# Varying a nanobody against a DUF1027 domain-containing protein

Target, a DUF1027 domain-containing protein from the Terrabacteria group: MEVITIHNRKYQVLNNYKDAINIEELEEKITEYFDDFDYIVGDIAYGKLRLKGFNSKTNKNFKELNDVDKVNDYIKNNCAYGCRWFMISEIKN

Starting nanobody, numbered sequentially along the chain: QLQLVESGGGLVQAGGSMRLSCAASRNISFDLVGWHRQAPGKQRELVAKILFELPAYADSVKGRFTISRDNTKNTVYLQMNSLKVEDTAVYYCAAFDLRRAKEYWGQGTQVTVSS

Co-folded model of the target and the binder:
Amino acid sequence: MEVITIHNRKYQVLNNYKDAINIEELEEKITEYFDDFDYIVGDIAYGKLRLKGFNSKTNKNFKELNDVDKVNDYIKNNCAYGCRWFMISEIKN
Amino acid sequence: QLQLVESGGGLVQAGGSMRLSCAASRNISFDLVGWHRQAPGKQRELVAKILFELPAYADSVKGRFTISRDNTKNTVYLQMNSLKVEDTAVYYCAAFDLRRAKEYWGQGTQVTVSS
Repeated sequence: MEVITIHNRKYQVLNNYKDAINIEELEEKITEYFDDFDYIVGDIAYGKLRLKGFNSKTNKNFKELNDVDKVNDYIKNNCAYGCRWFMISEIKN
Repeated sequence: QLQLVESGGGLVQAGGSMRLSCAASRNISFDLVGWHRQAPGKQRELVAKILFELPAYADSVKGRFTISRDNTKNTVYLQMNSLKVEDTAVYYCAAFDLRRAKEYWGQGTQVTVSS
């Protein structure tokens, strides 16, 4: 499993469609806001990286807007003709 | 919670083809499913994975192996063409359940490629 390091924390790379991951951009954009999410999804739109957190229903901070079951639909709505995107999850322990 | 059963392994001559199957005990349409292999004395390595409809492959198998999914049968396949002796390994199916953040593994199936 591919692993990256952001702010000395390790993340497994669940998907990296069209090489969307740029470590420097992630270090700029990943903040403690994302600590409450099981997954981080990033996509490139109009040359800019956007990040969104997603959770499973077992996460105490779960909200329907961030349901991990909606990731595929979220990407379809934001990705025309195979835009660049990734999905990562922090490795804890 | 999730059982994975690999099948289709065996002995094959170099240059031949073989298809592996991974049958799941439940719908895996939203799981990250992959094939891994471990040759004797080596670390287990990712061979191919599929998330939704997007496959990815290790460089060593690109153009020779194809991963696919049949969601009506809860089954993921690995089609292996142009097999080489160095493809000899135990092949494992694995699924990462996004809803539970848990990984599940099959028991493995042996693939042996003879020259």

All structures and binding outcomes here are computed predictions, not laboratory measurements.

## Step 1: positions 52 and 98

With F to Y at position 52 and L to V at position 98, the binder is predicted to hold the target less firmly. In the parent sequence, meaning the best design so far, F52 in CDR2 rests against target V71, N72 and W85, while L98 in CDR3 meets target Y39 and M87. Tyrosine adds a hydroxyl and valine shortens the reach, so either could disturb the packing, but the variant cannot be placed reliably.

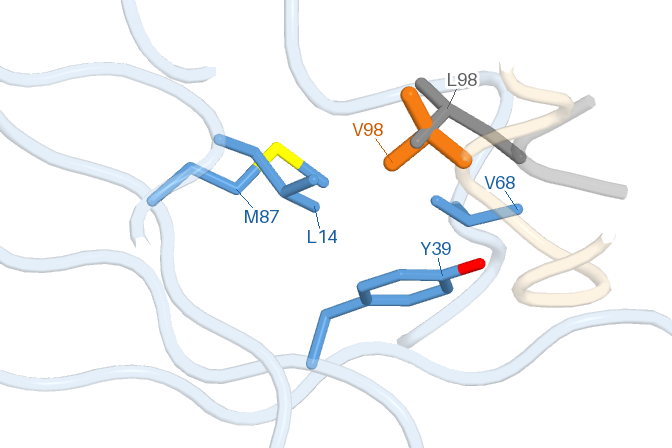
L to V at position 98, overlaid on the parent pose near target L14, Y39, V68 and M87, with the old side chain gray, the new one orange and target residues blue. Each close-up shows one of several predicted models, with close polar atoms joined by dashes; the text counts only contacts that most of the models share.

## Step 2: positions 98 and 103

The predicted consequence of L to Y at position 98 and E to R at position 103 is greatly weakened binding. Binder L98 both packs against target Y39 and hydrogen-bonds to it through its backbone, whereas E103 only grazes target M1. Tyrosine may crowd that backbone bond, although without a trustworthy pose the charge reversal cannot be ruled out.

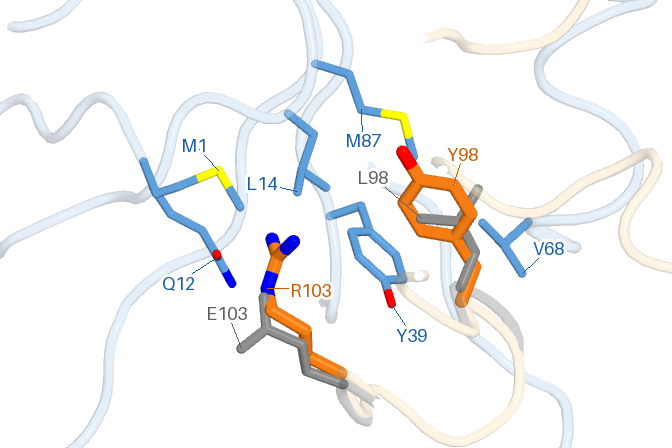
L to Y at position 98 and E to R at position 103, overlaid on the parent pose near target M1, Q12, Y39 and M87.

## Step 3: positions 52 and 53

Once F to D at position 52 and E to K at position 53 are made, binding is expected to decrease. Binder E53 has no lasting contact to lose, but F52 covers a largely nonpolar patch, where burying aspartate's charge would be costly. This is an inference, since the variant's placement is uncertain.

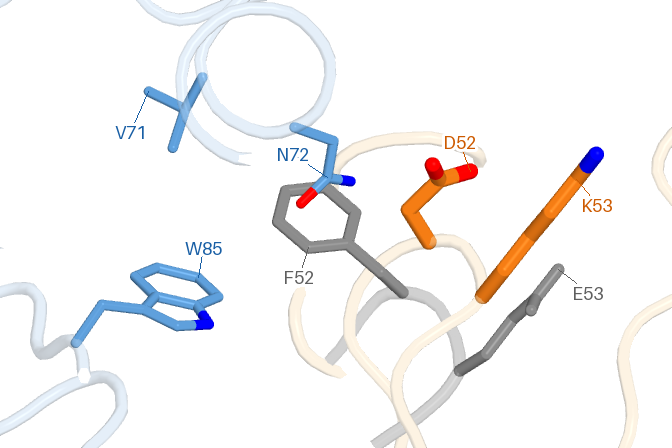
F to D at position 52 and E to K at position 53, with target V71, N72 and W85.

## Step 4: positions 98 and 99

Against the parent sequence, L to I at position 98 with R to M at position 99 loses on predicted binding. Binder R99 forms a salt bridge with target D69, which neutral methionine cannot reproduce. Isoleucine branches closer to the backbone than leucine and may fit differently beside target Y39. No dependable pose shows which matters more.

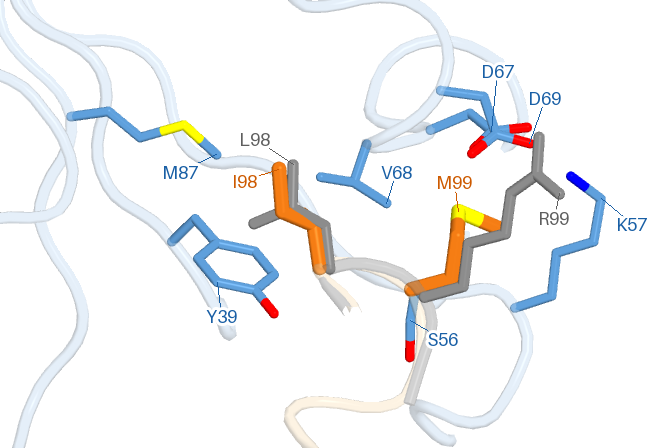
L to I at position 98 and R to M at position 99, overlaid on the parent pose near target Y39, S56, D69 and M87.

## Step 5: positions 96 and 101

If F to Y at position 96 and A to W at position 101 are introduced, binding is predicted to weaken. Binder F96 lies against target L14 and Y39, and A101 just brushes the same tyrosine. An added hydroxyl or a bulky indole might be hard to accommodate there, though the new contacts are unresolved.

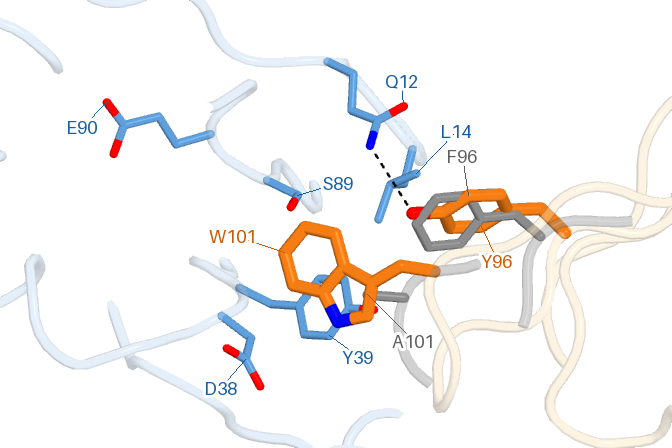
F to Y at position 96 and A to W at position 101, with target L14, D38, Y39 and S89.

## Step 6: positions 52 and 54

With F to L at position 52 and L to V at position 54, the modelled binder grips less firmly. Binder F52 and L54 both lean on target W85, and L54 also reaches target Y17. The replacements are hydrophobic but smaller, so together they may cover this aromatic surface less well. The pose is too uncertain to blame either one.

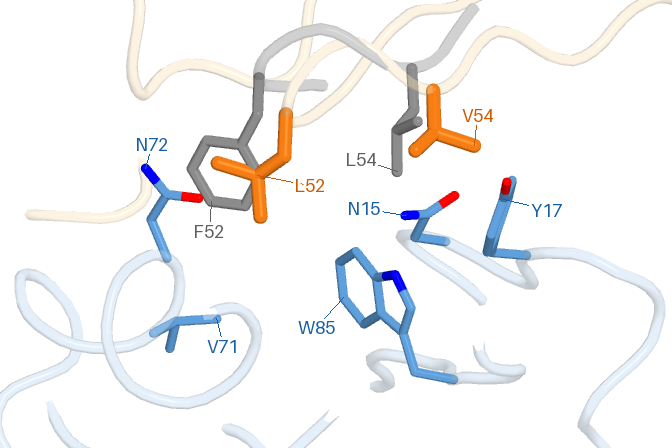
F to L at position 52 and L to V at position 54, with target Y17, V71, N72 and W85.

## Step 7: positions 52 and 54

The computed consequence of F to T at position 52 and L to I at position 54 is weaker binding. Small, polar threonine is unlikely to replace a phenyl ring against target V71 and N72. Again there is no reliable pose, but every variant so far that lacks binder F52 fares worse, which suggests the ring matters.

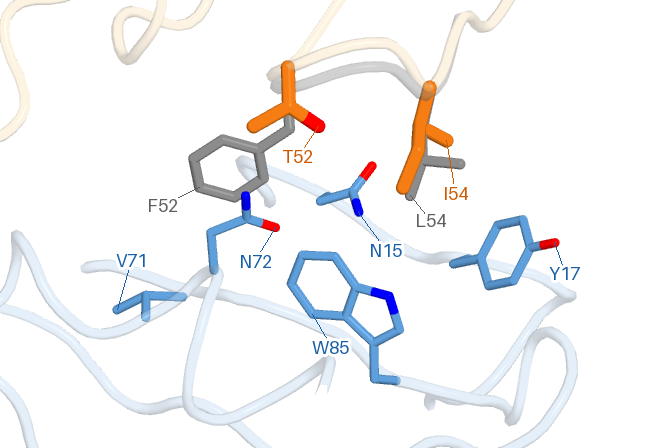
F to T at position 52 and L to I at position 54, overlaid on the parent pose near target Y17, V71, N72 and W85.

## Step 8: positions 52 and 99

Once F to G at position 52 and R to G at position 99 are made, binding is expected to fall sharply. Glycine can supply neither the ring against target V71 nor the salt bridge to target D69, and it may loosen both loops. The variant has no credible placement, and the starting nanobody remains the parent sequence.

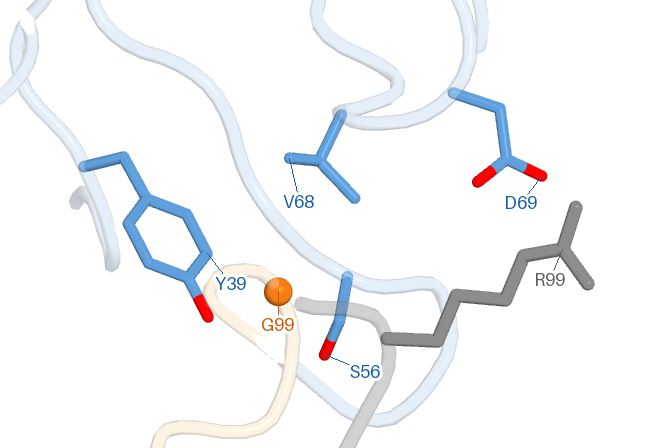
R to G at position 99, overlaid on the parent pose near target Y39, S56, V68 and D69.

## Step 9: positions 54 and 101

Against the parent sequence, L to V at position 54 with A to R at position 101 wins by a wide margin on predicted binding. Binder V54 keeps the packing against target Y17 and W85, and its backbone now hydrogen-bonds to target N15. Where alanine hardly reached the target, R101 lies along D38 and Y39, forms a salt bridge with D38 and hydrogen-bonds to S89. A long, positive side chain plausibly suits this acidic, polar spot.

Elsewhere, binder F30 settles against target V68 and D69, and binder K49 gains a hydrogen bond to the backbone of target V13. The credit cannot be divided, and both changes are carried forward.

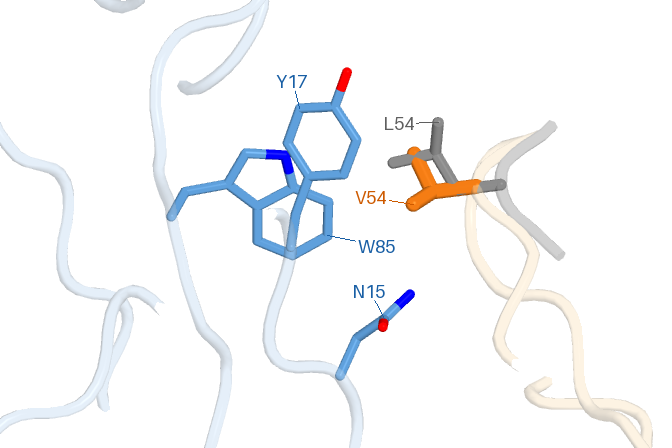
L to V at position 54, with target N15, Y17 and W85.

## Step 10: positions 30 and 98

If F to Y at position 30 and L to F at position 98 are introduced, binding is expected to weaken. Binder Y30 only skims target D69 and N72, while F98 keeps leucine's contacts and adds target L14 and V68. However, the hydrogen bonds from binder K49 to target V13 and from binder V54 to target N15 disappear, and binder R101 comes near the like-charged target K92. The larger ring may gain local packing at the expense of the wider fit.

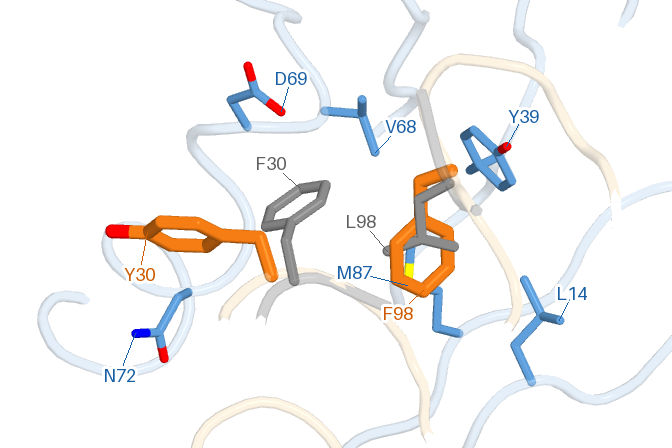
F to Y at position 30 and L to F at position 98, with target L14, Y39, V68, D69 and N72.

## Step 11: positions 30 and 103

With F to N at position 30 and E to Y at position 103, the binder is predicted to hold on more firmly. Binder N30 gives up the packing against target V68 and D69 and merely grazes N72, but binder L98 picks up the V68 contact. Binder Y103 hydrogen-bonds to target Q12, whereas glutamate had no consistent partner. These gains may outweigh the lost ring, and both changes join the parent sequence.

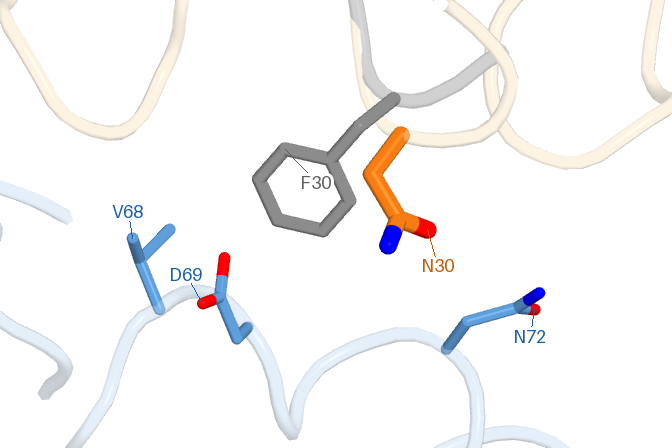
F to N at position 30, with target V68, D69 and N72.

## Step 12: positions 98 and 99

The predicted consequence of L to N at position 98 and R to K at position 99 is much weaker binding. Binder N98 adds a hydrogen bond to target Y39 but loses the packing against Y39, V68 and M87, probably a poor trade on a hydrophobic surface. Binder K99, though still positive, makes no salt bridge with target D69. The binder shifts, losing its hydrogen bonds to target V13, L14 and N15.

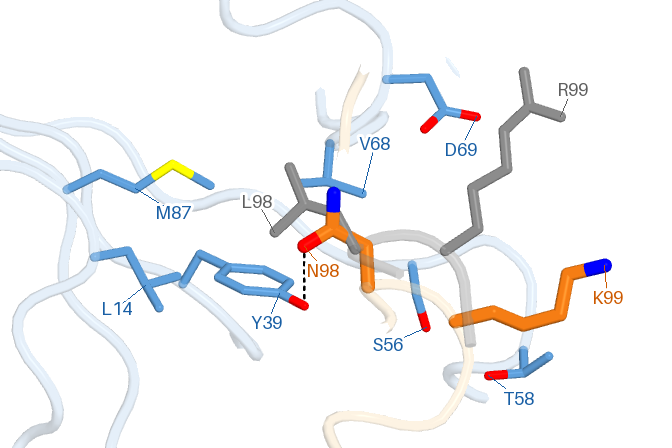
L to N at position 98 and R to K at position 99, with target Y39, S56, V68, D69 and M87.

## Step 13: positions 51 and 54

Once L to F at position 51 and V to L at position 54 are made, binding is expected to drop steeply. Binder F51 reaches target W85 and M87 but leaves L14. Binder L54 retains only target W85, losing Y17 and the backbone bond to N15. Hydrogen bonds to target V13 and Q12 also go, suggesting that extra bulk keeps CDR2 from seating against this strand.

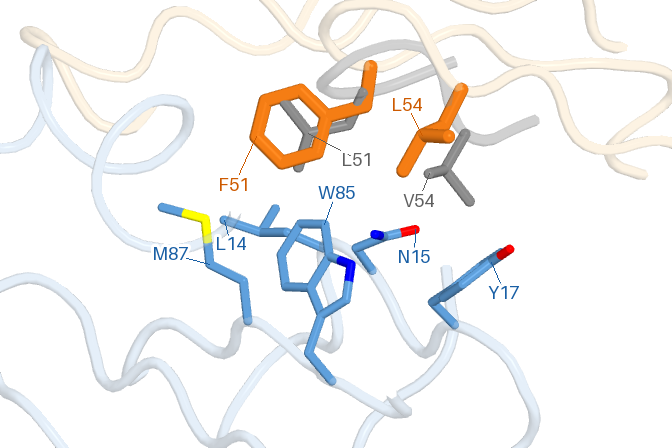
L to F at position 51 and V to L at position 54, with target L14, N15, Y17, W85 and M87.

## Step 14: positions 99 and 100

Against the parent sequence, R to S at position 99 with R to Y at position 100 comes out ahead on predicted binding. Binder S99 replaces the salt bridge to target D69 with a hydrogen bond and pairs backbone to backbone with target K57. Binder Y100 rests on that lysine, whereas R100 had no stable contact, and binder R101 gains a hydrogen bond to target Y39. Shedding positive charge may help CDR3 approach the lysine-bearing loop. Both changes are kept.

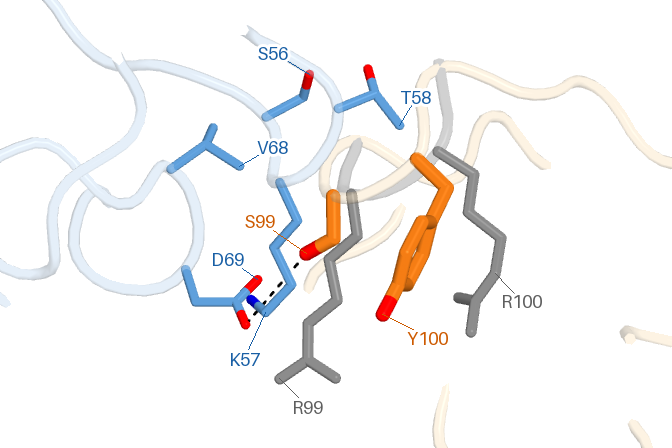
R to S at position 99 and R to Y at position 100, with target S56, K57, T58 and D69.

## Step 15: positions 52 and 99

If F to D at position 52 and S to I at position 99 are introduced, binding is predicted to weaken greatly. Neither new residue keeps steady hold of the target: D52 loses the packing against target V71 and N72, and I99 loses the bonds to target K57 and D69. Charge now replaces a nonpolar contact, and hydrocarbon a polar one. The binder moves, and new packing against target Q12 and I91 apparently cannot compensate.

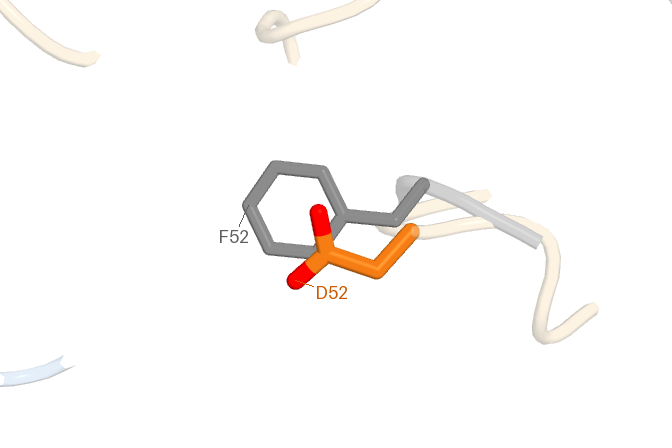
F to D at position 52, with the parent binder overlaid on the new pose and no target residue near enough to draw.

## Step 16: positions 52 and 54

With F to R at position 52 and V to G at position 54, the modelled binder holds far less firmly. Binder R52 touches target N72 but loses V71, while G54 gives up target N15, Y17 and W85. The pose shifts, and although binder R101 regains a salt bridge to target D38, this seems insufficient to replace the hydrophobic contacts of CDR2.

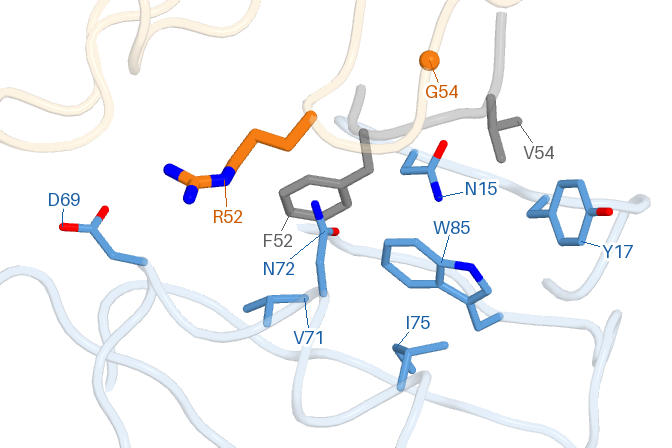
F to R at position 52 and V to G at position 54, with target N15, Y17, V71, N72 and W85.

## Step 17: positions 30 and 32

The expected consequence of N to D at position 30 and L to W at position 32 is weaker binding. Binder D30 loses asparagine's faint contacts. Binder W32 stays against target L14, hydrogen-bonds to its backbone and reaches target M1. Yet binder K49 loses its bond to target V13, and binder V54 loses its bond to target N15 and its packing against W85. As in step 10, a larger residue may be displacing its neighbours.

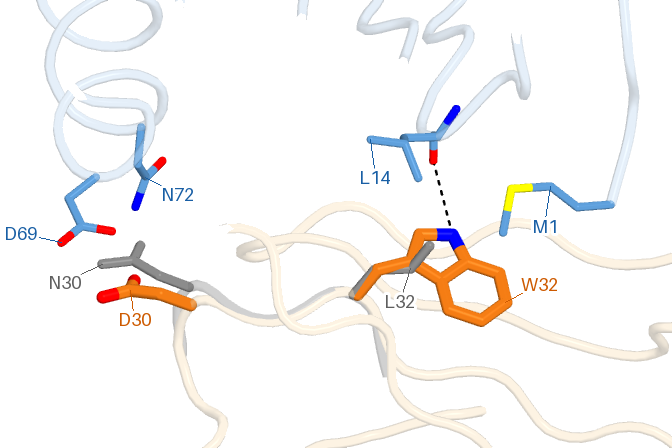
N to D at position 30 and L to W at position 32, with target M1, L14, D69 and N72.

## What this target wants from a binder

The best design comes from step 14, carries the changes of steps 9, 11 and 14, and is predicted to bind far better than the start.

Final sequence: QLQLVESGGGLVQAGGSMRLSCAASRNISNDLVGWHRQAPGKQRELVAKILFEVPAYADSVKGRFTISRDNTKNTVYLQMNSLKVEDTAVYYCAAFDLSYRKYYWGQGTQVTVSS

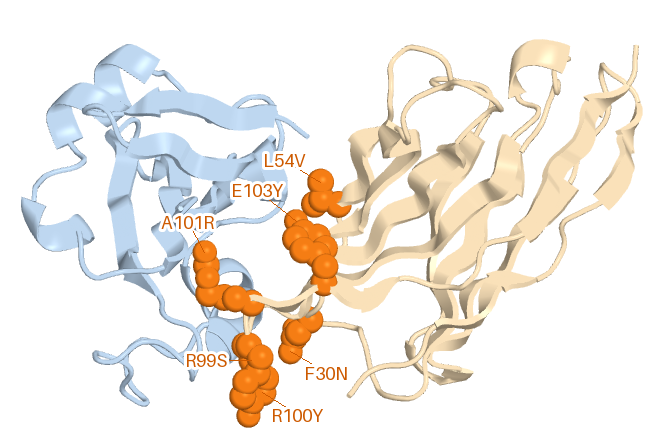
The final complex, with the target pale blue, the binder pale orange and side chains that differ from the start as orange spheres.

Because the changes come in pairs, preferences at single positions are inferences. Along the target strand from V13 to Y17, the predictions favor modest hydrophobic side chains at binder L32, L51 and V54, with hydrogen bonds from K49 and the V54 backbone. They favor phenylalanine at binder position 52, against target V71 and N72: every variant that replaces it fares worse.

In CDR3, they favor F96 and L98 against target Y39, a small hydrogen-bonding residue at 99 near target D69, and tyrosines at 100 and 103 for target K57 and Q12. Arginine suits position 101, reaching target D38, Y39, S89 and the E90 backbone, although its salt bridge is absent from the final model. Binder position 30 appears not to need a ring.

The predictions disfavor polar replacements at binder positions 52 and 98, glycine at contact positions, and extra bulk at 32, 51 or 98, where new local contacts come with lost hydrogen bonds along the target strand.